# Binding an RNA recognition motif with a helical minibinder

The target is an RNA recognition motif (RRM) from Candidatus Kentron sp. SD.

Target sequence: MKKLRVTGFPPIVSKDEIIRVFGNYGTIKEVKKAFGAGIAYVYMTYDYQASKAVKELNGTKILLINFPSFKSSGGTFYFFLYTPSRTME

Starting binder, 65 residues: MKRMVFRAVRRMQKEVEKGDSDAEKRRNQNIVLARLRRLRRQNPGMSDETFQDGQDMIYEYYGEQ

Every structure and every judgment of binding here comes from a computed prediction, with nothing measured.

## Helix 3 and the target's strands

The first variant carries D53E, in helix 3 of the binder, where D53 has no consistent contact with the target. The change is predicted to be neutral, and the starting design remains the parent sequence. E53 finds no steady partner either, so the same charge on a longer side chain seems to matter little.

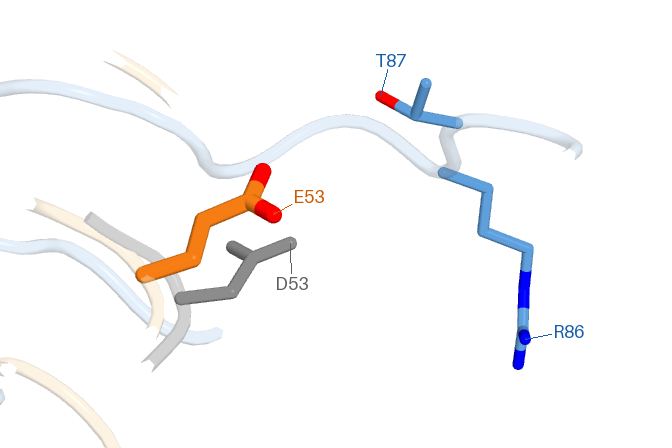
D53E is shown with target R86 and T87, with the old side chain in gray, the new one in orange and target residues in blue. Throughout, dashed lines are the polar contacts of just the one model drawn; the text follows the consensus of the predictions, so the two can differ.

The next variant combines Q29F and D56N. Q29, in helix 2, hydrogen-bonds to the backbone of target F35, while D56, in helix 3, forms a salt bridge with target R5 and both hydrogen-bonds to and rests against target Y41. The variant ranks far lower and is dropped. It cannot be placed reliably on the target. Phenylalanine has no side-chain group to replace glutamine's hydrogen bond, and asparagine lacks aspartate's charge, so either change could be responsible.

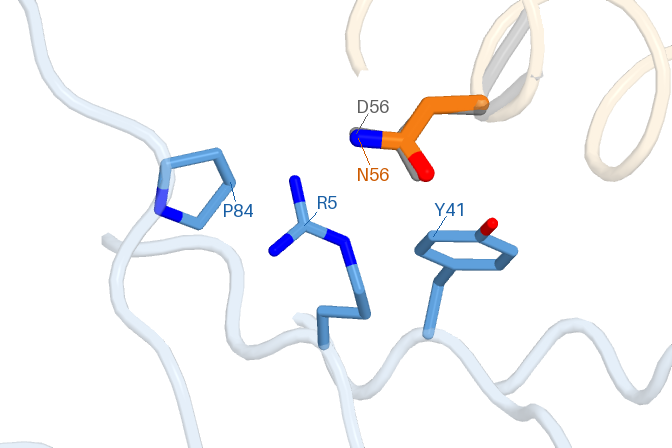
D56N is laid onto the parent's pose, with target R5, Y41 and P84.

Q52D and E60L both alter helix 3. Q52 lies against target R5, and E60 pairs with target K3, hydrogen-bonds to target Y43 and contacts target K32 and Y41. The modelled interface deteriorates, and neither change is kept. No dependable binding geometry emerges. Leucine cannot supply the polar interactions of E60, a plausible cause, although the shorter side chain at position 52 may contribute.

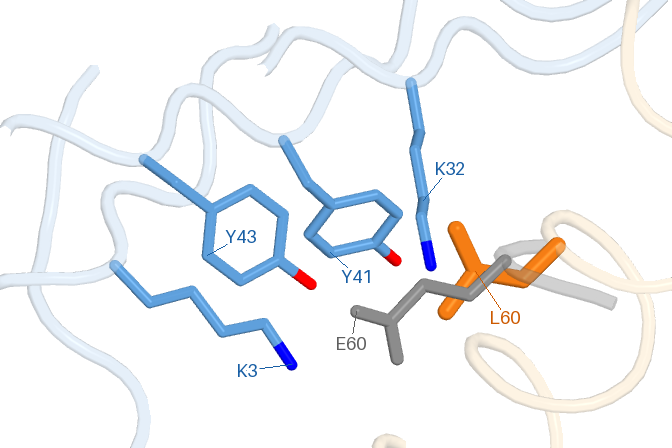
E60L is shown with target K3, K32, Y41 and Y43.

D56R, made alone, reverses the charge of the residue that engages target R5 and Y41. It is predicted to be strongly deleterious, so the parent sequence stands. The binder's placement becomes uncertain. In the original arrangement a long, positive side chain would face the target's own arginine, probably turning attraction into repulsion.

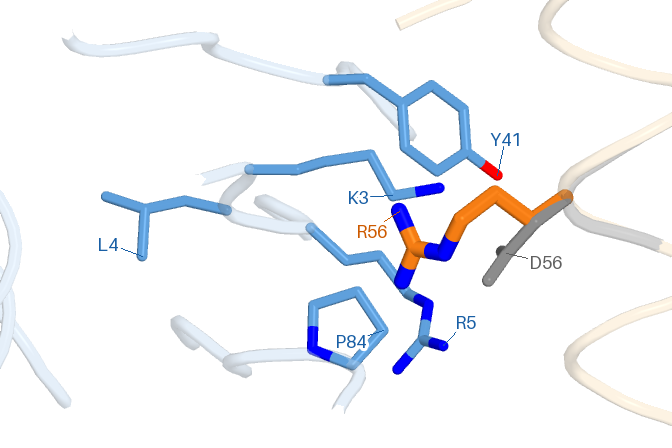
D56R is laid onto the parent's pose, with target K3, L4, R5, Y41 and P84.

## Around the target's aromatic residues

R26W changes a helix 2 arginine that leans on F35, in a loop of the target. The variant ranks higher and becomes the parent sequence. W26 keeps the contact with target F35 and extends it to target G36. A broad, flat indole probably covers a phenyl ring and the exposed backbone of a glycine better than a flexible, charged side chain does.

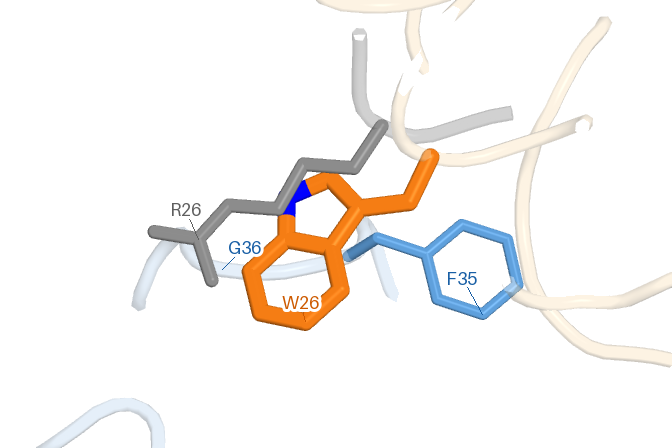
R26W is shown with target F35 and G36.

Y59W and Y62Q replace two tyrosines in helix 3. Y59 sits against target A34, A37, I39 and Y41, whereas Y62 only grazes target F35. The modelled interface deteriorates sharply, and both tyrosines stay. The prediction settles on no clear arrangement. Tryptophan may be too bulky for the hydrophobic patch that holds Y59, but its effect cannot be separated from the loss of the ring at position 62.

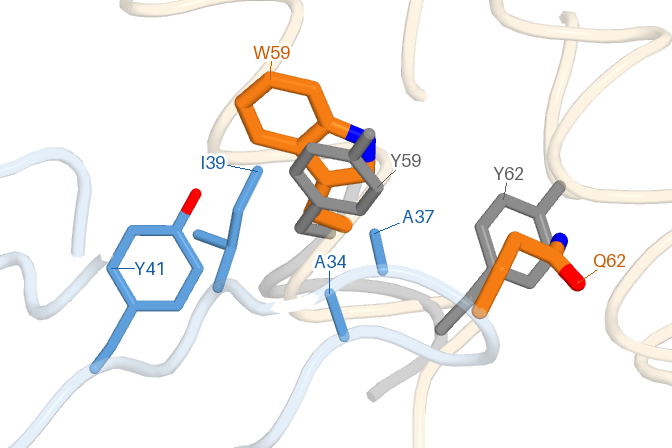
Y59W and Y62Q are shown with target A34, A37, I39 and Y41.

D56L puts a nonpolar side chain of similar shape in place of the aspartate bonded to target R5 and Y41. This variant ranks far below the parent sequence and is discarded. It too lacks a trustworthy pose. Asparagine, arginine and leucine all remove the negative charge, and all appear in variants with large losses, which suggests that this site needs the carboxylate itself.

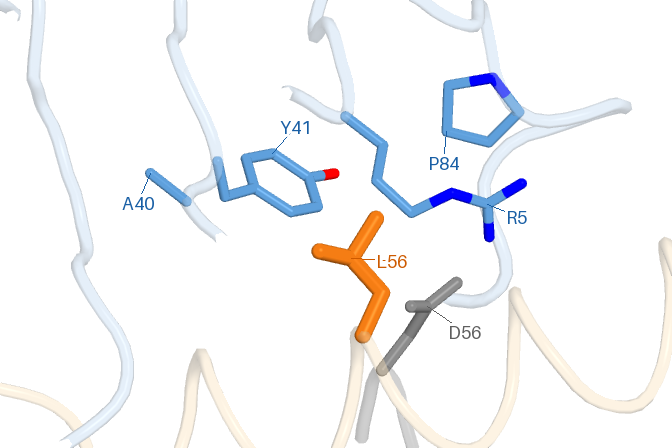
D56L is shown with target R5, A40, Y41 and P84.

## The binder's tail and neighboring helical contacts

E64Y lies in the binder's C-terminal loop, where E64 makes a main-chain hydrogen bond to the backbone of target K33 and touches target F35. The change is predicted to be highly deleterious and is not retained. No reliable complex is available to explain it. Tyrosine could in principle make the same backbone bond, so the likely problem is added bulk or the loss of negative charge beside the target's lysines.

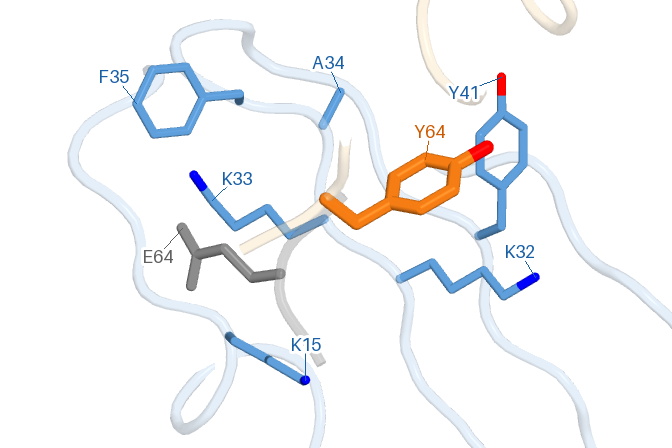
E64Y is shown with target K15, K32, K33, A34, F35 and Y41.

Q29F is next paired with Y62R. Both original residues meet target F35, Q29 by a hydrogen bond to its backbone and Y62 by a glancing contact. The variant ranks much lower, leaving the parent sequence unchanged. Its position on the target is unresolved. Both variants containing F29 fare badly, consistent with a need for the glutamine's hydrogen bond, though each carries a second change.

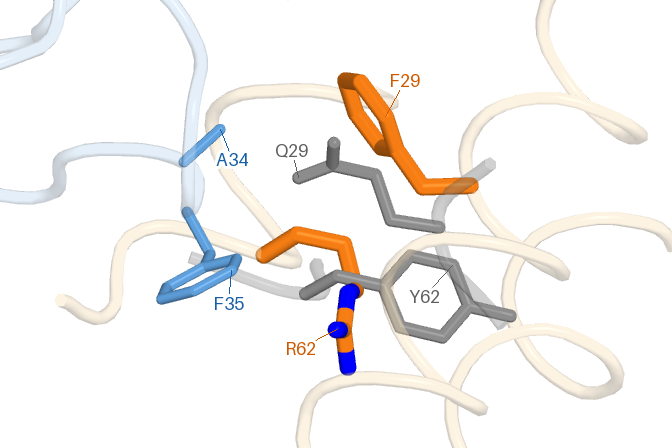
Q29F and Y62R are shown with target A34 and F35.

Y59H and Q65I alter the tyrosine lying on target A34, A37, I39 and Y41 and the terminal residue, which has a backbone hydrogen bond with target K15. The modelled interface deteriorates, and the pair is set aside. I65 preserves the backbone bond. H59 retains target A34 and Y41 and adds a hydrogen bond to the latter, but loses target A37 and I39. Binder E60 also trades a backbone hydrogen bond with target K32 for a packing contact. Poorer coverage of the hydrophobic patch is a likely cause, although Y59H is not tested alone.

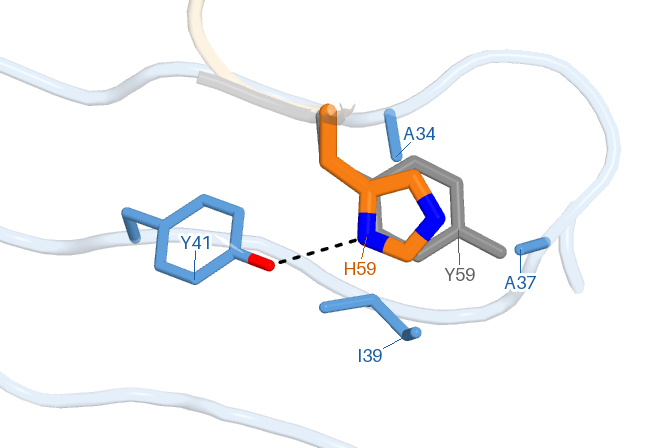
Y59H is shown with target A34, A37, I39 and Y41.

E60P and E64D replace two glutamates. E60 engages target K3, K32, Y41 and Y43, and E64 meets target K33 and F35. Together the changes are predicted to be severely deleterious, and neither is carried forward. The binder takes up no well-defined position. Proline removes the carboxylate and may distort helix 3, while aspartate shortens the reach of position 64; their shares in the loss are unknown.

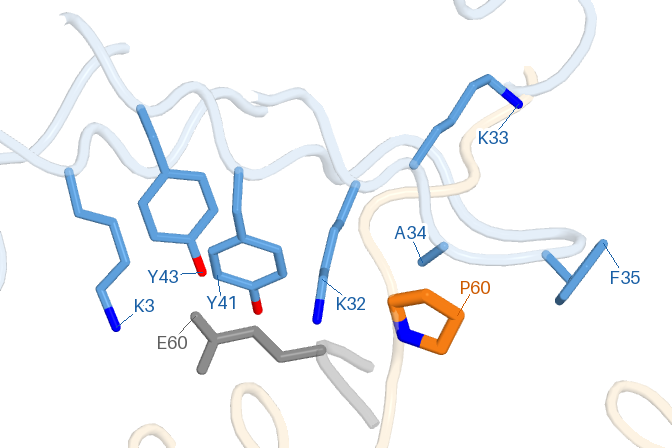
E60P is laid onto the parent's pose, with target residues including K3, K32, Y41 and Y43.

## Helix 2 and the target's F35 loop

K25R comes together with D53E. K25 rests on target F35 from helix 2, and D53 has no steady partner. The modelled interface improves, and both changes enter the parent sequence. R25 still lies against target F35, and E53 just brushes target S85. Elsewhere, binder E64 gains packing against target K33, while binder E60 loses its backbone hydrogen bond with target K32. Since D53E alone is neutral in the starting design, arginine is the likelier contributor, perhaps because its flat, cationic end suits an aromatic ring.

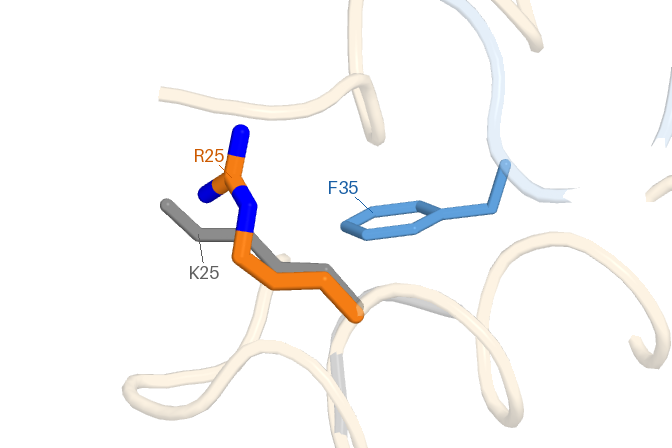
K25R is shown with target F35.

W26K and Q29Y change the tryptophan covering target F35 and G36 and the glutamine bonded to that loop's backbone. The variant ranks far lower and is rejected. K26 reaches target F35 but not G36, and Y29 has no lasting contact with the target. The loop thus loses both surface coverage and a hydrogen bond, which probably combine to produce the drop.

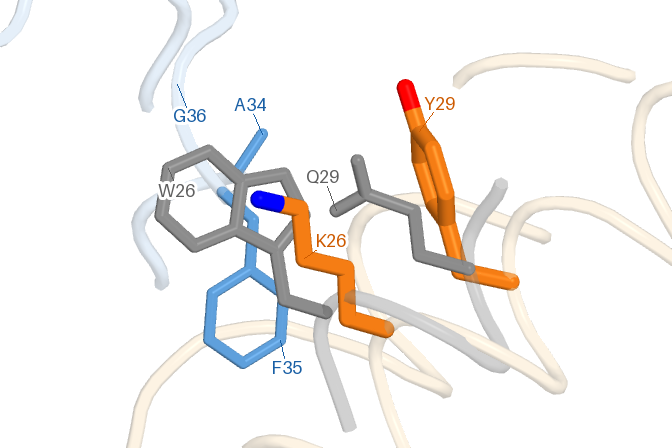
W26K and Q29Y are shown with target A34, F35 and G36.

R25K returns the arginine on target F35 to lysine, leaving binder E53 in place. The reversal is predicted to be deleterious, so R25 stays. K25 still contacts target F35, but binder E64 loses its packing against target K33. This variant isolates position 25 and shows a preference for arginine at equal charge, plausibly owing to the shape of the guanidinium group.

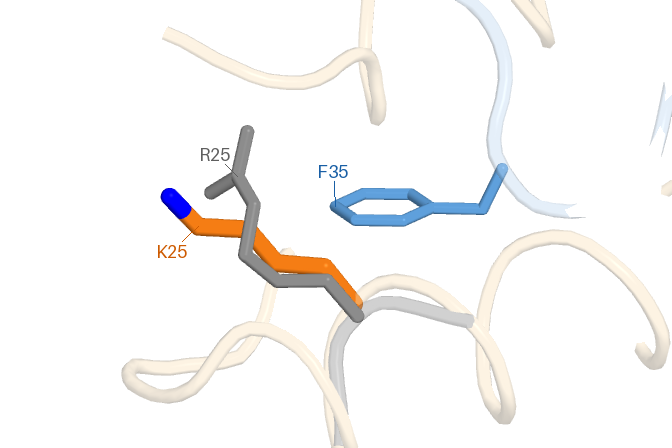
R25K is shown with target F35.

E53T and Y62V affect helix 3 residues with only marginal contacts, E53 with target S85 and Y62 with target F35. The modelled interface deteriorates greatly, and the parent sequence is retained. T53 has no stable contact, V62 still skims target F35, and binder Q29 gains packing against that same residue. These contacts do not explain so large a loss. Both new residues are β-branched and may destabilize the helix, and tyrosine at position 62 may matter more than its light contact suggests.

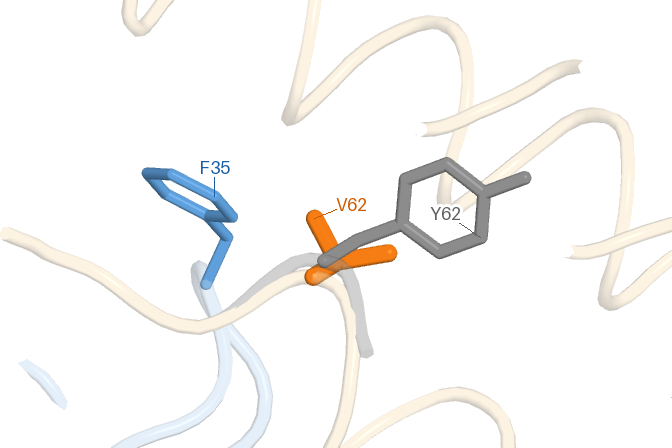
Y62V is shown with target F35.

W26K is then combined with Q52M, replacing the tryptophan on target F35 and G36 and the glutamine against target R5. This variant ranks lower and is not adopted. K26 again misses target G36, and M52 makes only faint contact with target R5. The result fits the advantage of a broad ring at position 26, although the looser contact at position 52 may also count.

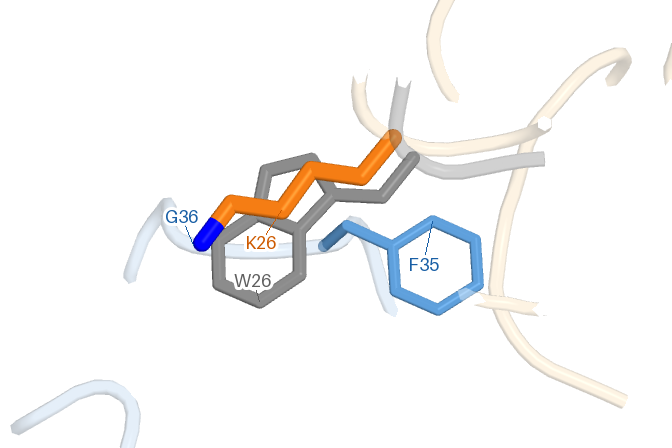
W26K is shown with target F35 and G36.

## The turn after helix 3

R25F and G63I replace the arginine on target F35 and a loop glycine that lightly touches target K33 and F35. The pair is predicted to be strongly deleterious and is dropped. F25 remains against target F35, I63 contacts target K32 and K33, and binder Y62 gains a main-chain hydrogen bond to the backbone of target F35. The added contacts do not account for the outcome. Losing arginine may be costly, as with R25K, and a bulky, branched residue may strain the turn.

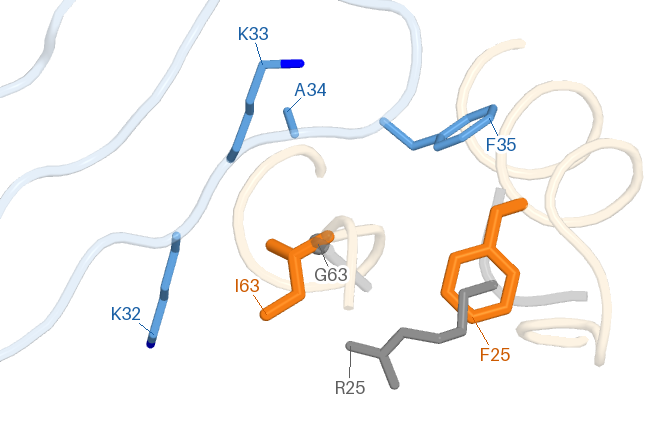
G63I and R25F are shown with target K32, K33, A34 and F35.

Q55K and G63A change a helix 3 glutamine at the fringe of target Y41 and the same glycine near target K33 and F35. The variant ranks higher and becomes the parent sequence. K55 still only grazes target Y41, while A63 settles against target K32. A methyl group may fill a small gap without crowding the turn, though no variant separates it from Q55K.

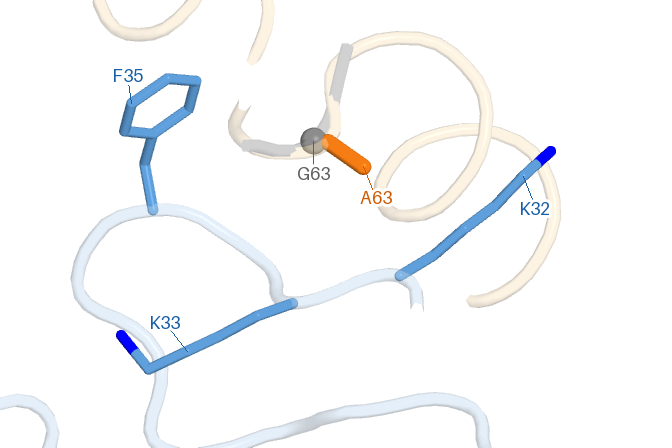
G63A is shown with target K32, K33 and F35.

## The interface as a whole

The best design carries K25R, R26W, D53E, Q55K and G63A. It ranks far higher than the starting design, and its interface, which includes a salt bridge between binder E64 and target K33, is predicted with confidence.

Final sequence: MKRMVFRAVRRMQKEVEKGDSDAERWRNQNIVLARLRRLRRQNPGMSDETFQEGKDMIYEYYAEQ

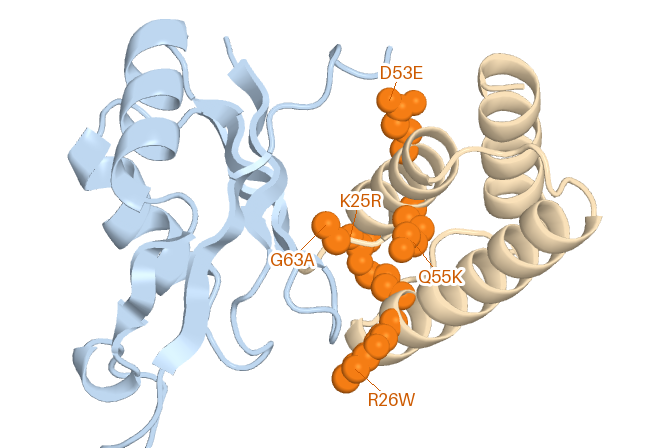
The final complex is shown with the target in pale blue, the binder in pale orange and the side chains that differ from the start as orange spheres.

Against the target's strands, the predictions favor acidic residues flanking a tyrosine. Binder D56 pairs with target R5 and Y41, binder E60 with target K3 and Y43, and binder Y59 covers the hydrophobic patch of target A34, A37, I39 and Y41. Binder Q52 adds contact with target R5. The evidence is firmest for D56, since positions 52, 59 and 60 change only in combinations.

Around the target's F35 loop, the predictions favor broad, flat side chains, specifically arginine at binder position 25 and tryptophan at 26. Paired changes also support glutamine at 29 for its hydrogen bond to the target's backbone. Toward the binder's tail, glutamate is preferred to tyrosine at 64 and, less certainly, tyrosine is favored at 62 and a small residue such as alanine at 63.

The predictions argue against removing or reversing the acidic charges, putting an aromatic ring at position 29, resizing the ring at 59, and placing proline or β-branched residues in helix 3 or the turn after it. The predicted gains come from refining the edges of the interface while its central salt bridges and tyrosine stay in place.